# Fitting a minibinder to a GCN5-related N-acetyltransferase

This site on a GCN5-related N-acetyltransferase from Rhodospirillaceae mixes hydrophobic side chains with acidic ones, across both helices and loops. A binder has to cover the greasy patches without leaving nearby carboxylates and backbone groups cut off from water and short of partners.

Target sequence: MGTAPGTGTHDSPGAGSGTARPPARSRLKETAMSNALTIRDATDADALPIAALMLQAGEGLYEFLLDGLVPDLSAQAILAHLIEAGDGPLGWPECRVAEREGQVLGMVNAFPVERLDELALDMIPLDRTTHLAPLFQARDPGSFYLSTMAVVPTQRGVGIGVALIAEVLGMAGARKIPRVSLHVWSTNKGAIALYERLGFTITGQVTLPSHDRLSARRALLMARAV

Starting minibinder, 91 residues: MSRVVKGYVSLFIKLMFERANAEEVMRLFKAVLQGFMNIKPSLEDAEEFAEEMKKVVKEYAKLGFKGLSEEFVEEAEELLKEAVEEVKKAQ

Every structure and binding outcome here comes from computation, not experiment.

At the start, the binder's first helix makes most of the contacts, reaching target L73, H81, E84, D87 and the stretch from E118 to M123. Its second helix rests against target P71. Each trial is compared with the working design, meaning the best one so far.

## 1. Q34E

The swap modeled here is Q34E, and it appears to leave binding about the same. On binder helix 2, glutamine and glutamate both lie against target P71, so the added charge seems to matter little in this setting. The starting sequence remains the working design.

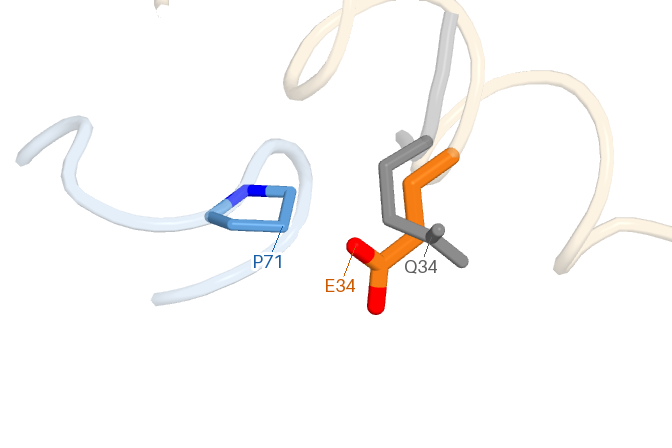
Q34E beside target P71, with the old side chain gray, the new one orange and target residues blue. Only one of the repeated predictions is pictured each time, with dashes for its possible hydrogen bonds; the text counts only contacts that most of the models share.

## 2. A31L

For the A31L variant, predicted binding deteriorates sharply. The alanine, on helix 2, sets its methyl against target P71; with leucine, the binder has no reliable placement. Probably the helix runs too close to this loop for a larger side chain. Alanine stays.

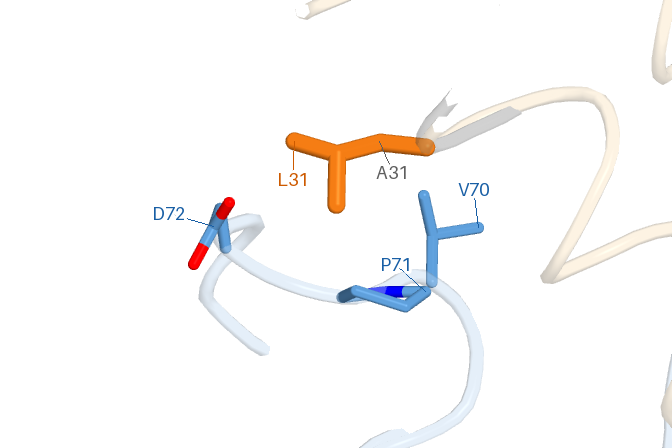
A31L, with the variant laid onto the earlier pose, near target V70, P71 and D72.

## 3. I39W

Computed against the working design, I39W is positive for binding. Isoleucine on helix 2 only grazes target D122, M123 and P125, whereas tryptophan lies against M123 and I124 and hydrogen-bonds to the D122 backbone. Binder R3 also gains contact with target D87 and a salt bridge to D122, though it nears the like charge of R115. The benefit may come from both places, and W39 is carried forward.

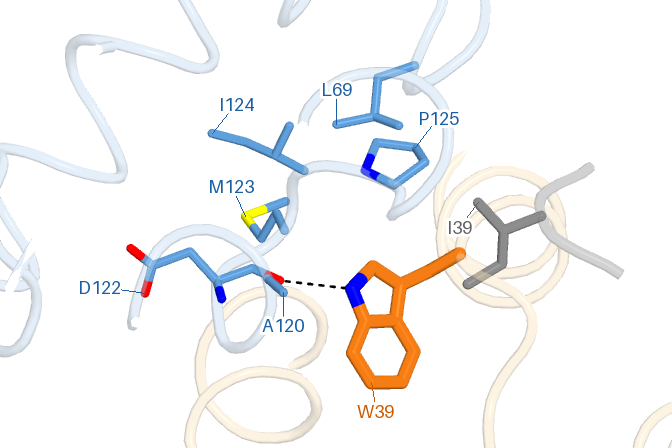
I39W with target L69, A120 and D122 through P125.

## 4. L15Y

Following L15Y, the complex is predicted to be more stable. Leucine on helix 1 contacts target L73. Tyrosine keeps that contact, extends to A77 and hydrogen-bonds to its backbone, suggesting that a ring with a polar tip suits this spot. Binder L11 now meets target M123 and binder L28 meets L73, while binder Q34 leaves P71. Y15 joins the working design.

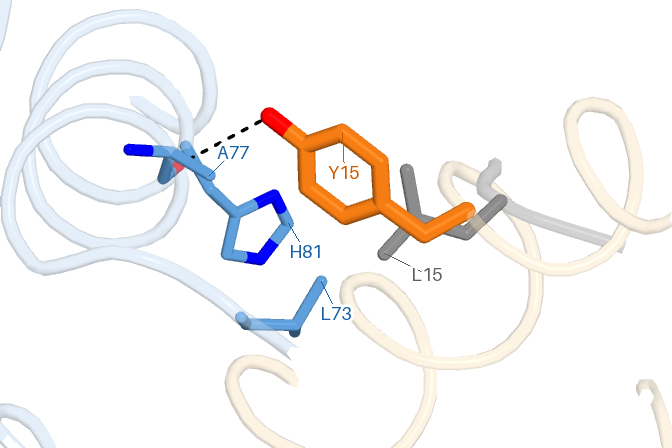
L15Y beside target L73, A77 and H81.

## 5. A31V

For predicted binding, A31V is strongly detrimental. Alanine's contact with target P71 gives way to a complex that cannot be modeled with confidence. Even valine's modest extra bulk seems too much, in line with the leucine result. The swap is dropped.

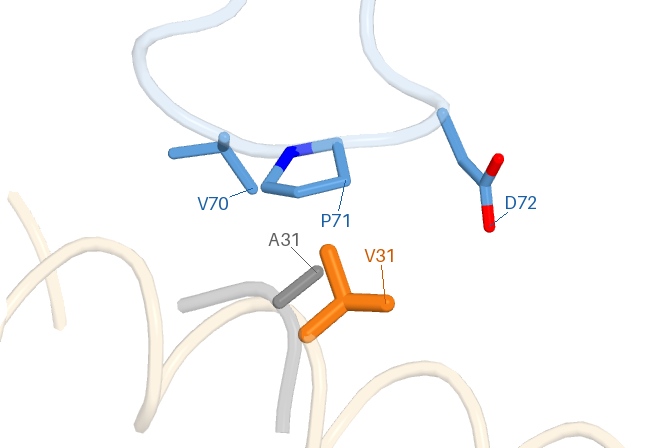
A31V next to target V70, P71 and D72.

## 6. R3Y

Modeled next is R3Y, which appears to impair binding severely. Arginine, early in helix 1, forms salt bridges with target E118 and D122, hydrogen-bonds to the D87 and E118 backbones, and leans on D87, E118 and L121. Tyrosine retains only L121. Hydrogen bonds from the binder's G7 backbone to target H81, and from binder W39 to its current partner, the target A120 backbone, also disappear. A neutral ring seems a poor substitute among these acids, and R3 stays.

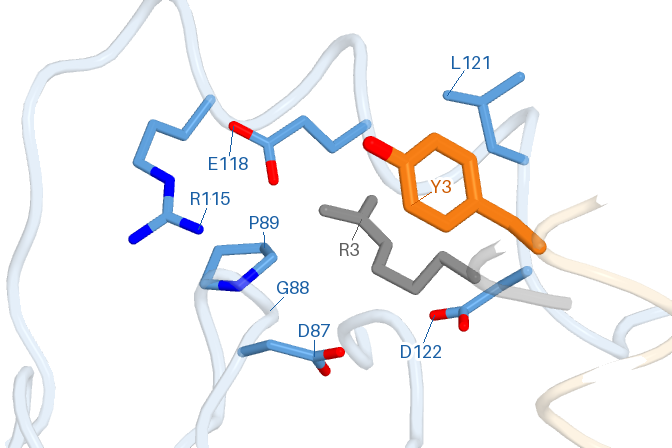
R3Y among target D87, R115, E118, L121 and D122.

## 7. R3V

For the R3V variant, modeled binding falls a long way. Valine touches target D122 but supplies none of arginine's salt bridges or hydrogen bonds, and the same binder G7 and W39 hydrogen bonds are lost. With a small replacement faring like a large one, missing charge and hydrogen bonding are a likelier cause than crowding. Arginine is kept.

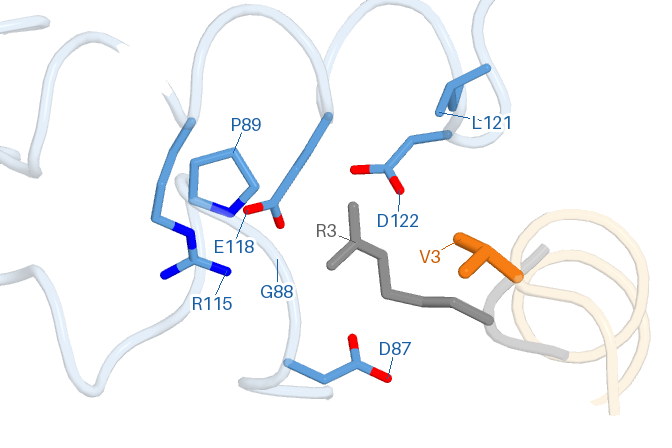
R3V among target D87, R115, E118, L121 and D122.

## 8. V32F

Computed against the working design, V32F is strongly negative for binding. Valine on helix 2 just brushes target V70, and the phenylalanine variant finds no dependable binding arrangement. The ring may crowd the target or disturb the binder's own helices; light contact need not mean spare room. Valine remains.

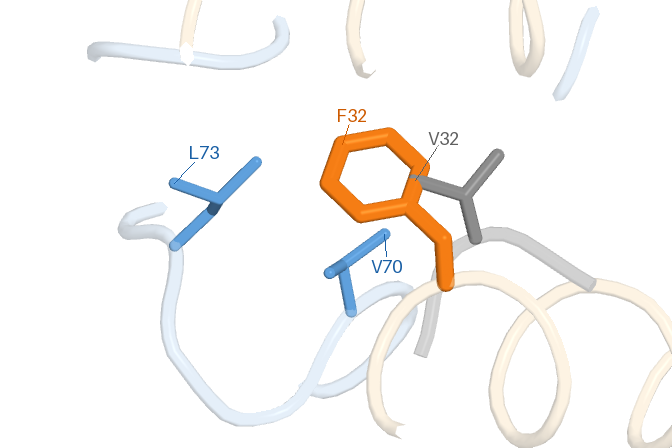
V32F near target V70 and L73.

## 9. L11F

Following L11F, the complex is expected to be far less stable. Leucine on helix 1 nestles among target L73, H81 and M123, with its backbone hydrogen-bonded to H81. With phenylalanine, the binder's position becomes uncertain. Both residues are hydrophobic, so shape is the likely difficulty, and L11 stays.

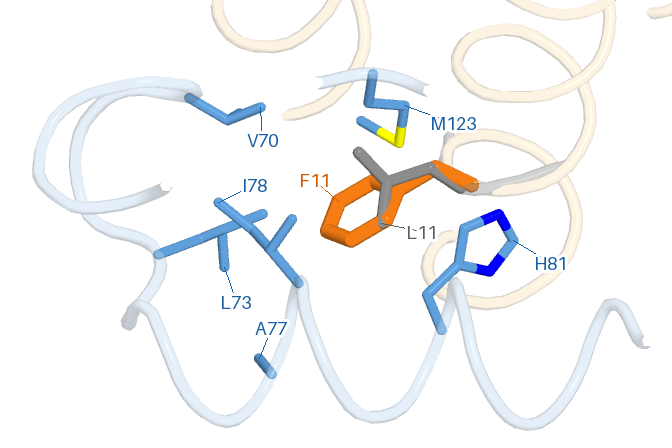
L11F surrounded by target V70, L73, A77, I78, H81 and M123.

## 10. Y15A

For modeled binding, Y15A is detrimental. Alanine gives up tyrosine's contact and hydrogen bond with target A77 and scarcely reaches L73, which binder L28 also loses. This supports the idea that position 15 benefits from reach, although it does not separate the ring's contribution from the hydroxyl's. Tyrosine is retained.

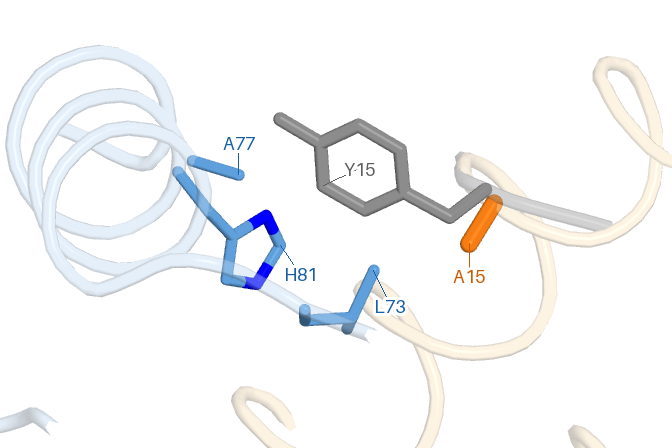
Y15A beside target L73, A77 and H81.

## 11. L28Q

In the model, L28Q appears to weaken binding greatly. Leucine on helix 2 rests on target L73, while glutamine only skims it. Binder Y15 also loses its packing against target A77, as does binder R3 against E118. A polar amide probably loosens the hydrophobic cluster around L73. The working design keeps leucine.

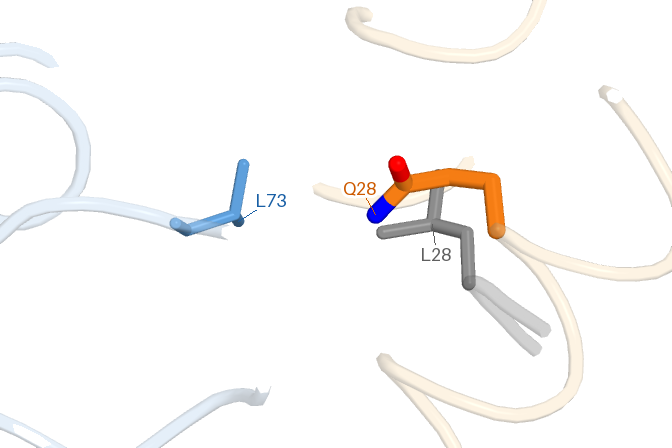
L28Q opposite target L73.

## 12. G7V and L28V

For the variant with G7V and L28V, predicted binding deteriorates greatly. On helix 1, V7 keeps the backbone hydrogen bond to target H81 and adds contact with M123, but the shorter V28 loses L73. Binder Q34 regains target P71 and binder N38 bonds to the L69 backbone, while binder R3 loses its hydrogen bonds to the D87 and E118 backbones and its packing against E118. This looks like a shift in seating that cannot be assigned to either swap alone. Neither is kept.

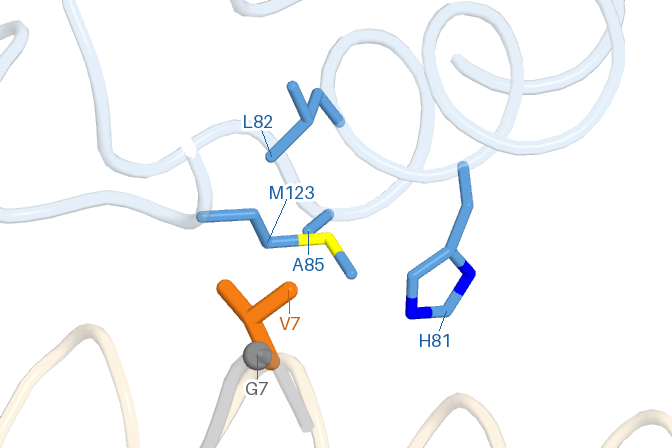
G7V near target H81, L82, A85 and M123.

## 13. R19F

Set against the working design, R19F is computed to be negative for binding. This binder loop arginine makes only glancing contact with target D72 and L73, and phenylalanine makes no lasting contact. Farther off, binder R3 loses packing against target E118, and binder W39 its hydrogen bond to A120. The local contacts do not explain the result well. R19 stays.

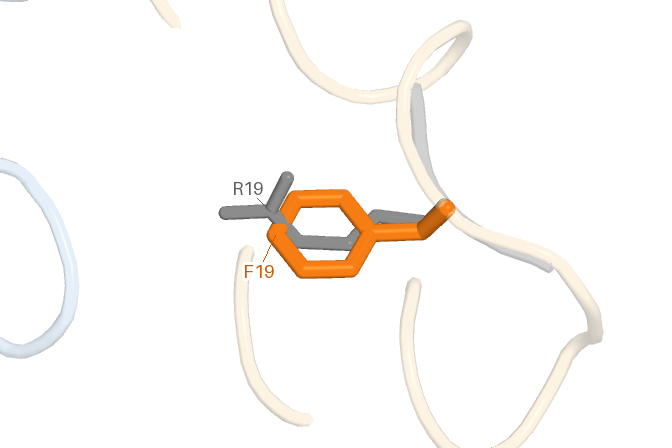
R19F, with the old binder laid onto the new pose and no target residue close enough to draw.

## 14. R3F

Following R3F, the modeled complex is much less stable. Arginine's polar network shrinks to a faint touch on target D122, and the binder G7 and W39 hydrogen bonds go again. New contacts from binder Y8 and L11 to target V70 do not compensate. As with tyrosine and valine, the acidic patch seems to prefer a flexible, positive hydrogen-bond donor. The swap is discarded.

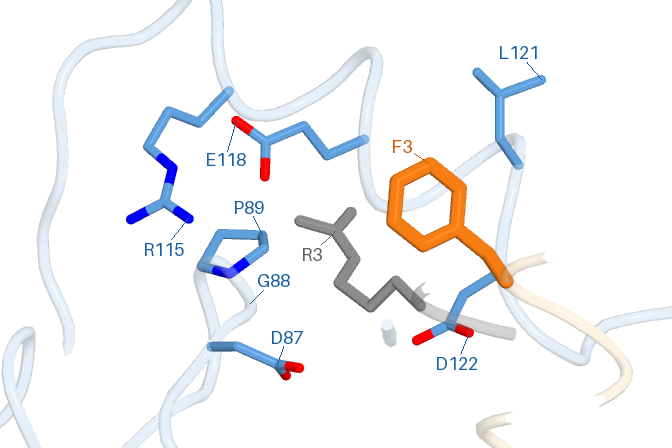
R3F among target D87, R115, E118, L121 and D122.

## 15. Q34E and W39I

For predicted binding, Q34E together with W39I is beneficial. E34 reaches target P71, where Q34 has no persistent contact. The restored isoleucine gives up tryptophan's hydrogen bond to target A120 but spreads from M123 onto I124 and P125. Binder V4 gains target D122 and binder L11 gains I78, while binder R3 leaves both D87 and the like charge of R115.

Both swaps are carried forward, and neither can take sole credit. Since Q34E is neutral in trial 1 and tryptophan is favored in trial 3, their effects probably depend on each other or on Y15.

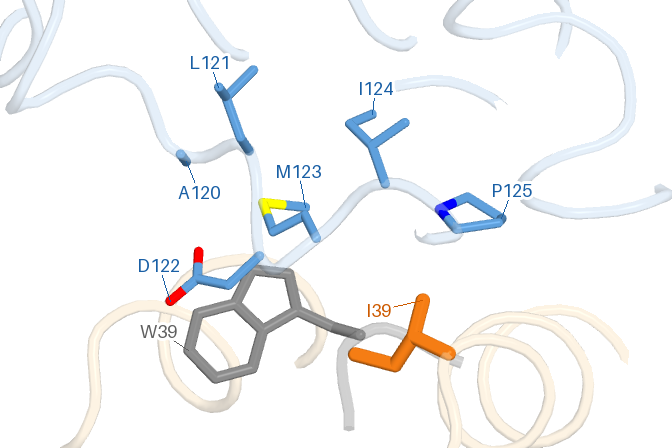
W39I along the target stretch from A120 to P125.

## 16. G35E

The modeled swap is G35E, and it appears to damage binding badly. Glycine on helix 2 lightly touches target L69; with glutamate, no convincing complex emerges. A charged side chain may have neither room nor a partner against this hydrophobic loop. Glycine is kept.

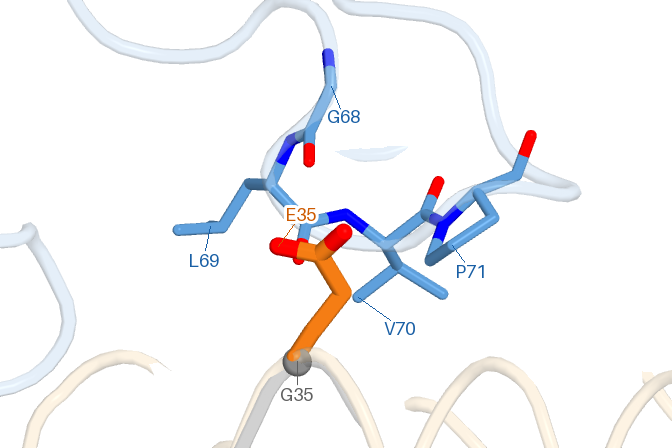
G35E, with the variant laid onto the earlier pose, beside target G68 through P71.

## 17. E70Q and K89E

For the variant with E70Q and K89E, predicted binding persists essentially unchanged. Both positions lie on binder helix 4 and have no sustained target contact before or after, which plausibly explains why the charge changes matter so little. Neither swap is adopted.

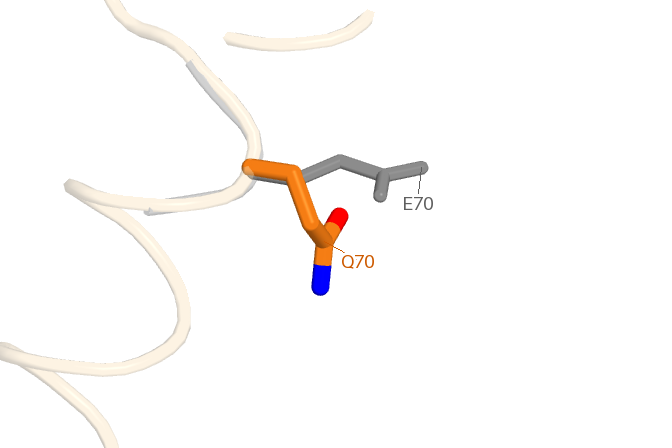
Binder swap E70Q, with no target residue close enough to draw.

## The resulting design

The best design overall comes from trial 15. It differs from the start only by L15Y and Q34E, since position 39 returns to isoleucine. Its interface is confidently modeled, and it is predicted to bind far better than the starting design.

Final sequence: MSRVVKGYVSLFIKYMFERANAEEVMRLFKAVLEGFMNIKPSLEDAEEFAEEMKKVVKEYAKLGFKGLSEEFVEEAEELLKEAVEEVKKAQ

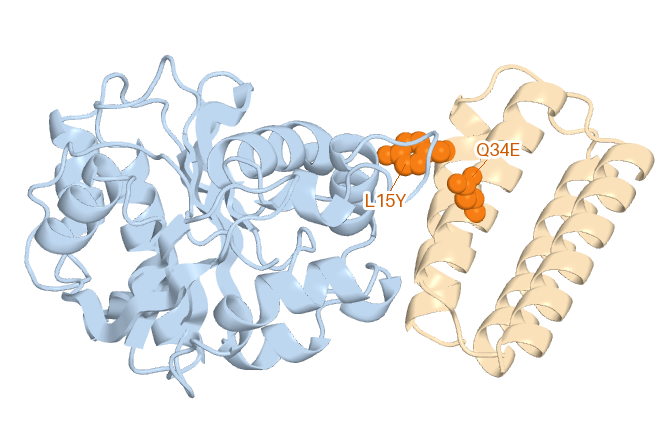
The whole final complex, with the target pale blue, the binder pale orange and the L15Y and Q34E side chains as orange spheres.

## What this target wants

The predictions favor a closely fitted hydrophobic center: binder L11 against target I78 and H81, binder L28 against L73, and a tyrosine at binder position 15 that spans L73 and A77 and bonds to the A77 backbone. They also favor arginine at binder position 3, which in the final model bonds to the target E118 backbone. The remaining polar links, untested by swaps, run from binder K6 and K14 to target D87 and E84, from binder S10 to H81, and from binder Y8 to the M123 backbone.

On helix 2, the models prefer small residues, A31 and G35, facing the target loop from L69 to D72. Binder position 39 suits a hydrophobic side chain beside target M123, with isoleucine doing best in the company of Y15 and E34. The predictions argue against extra bulk at binder positions 11, 31 and 32, glutamate at 35, a polar residue at 28, truncation at 15, phenylalanine at 19, and trading R3 for an aromatic or aliphatic side chain.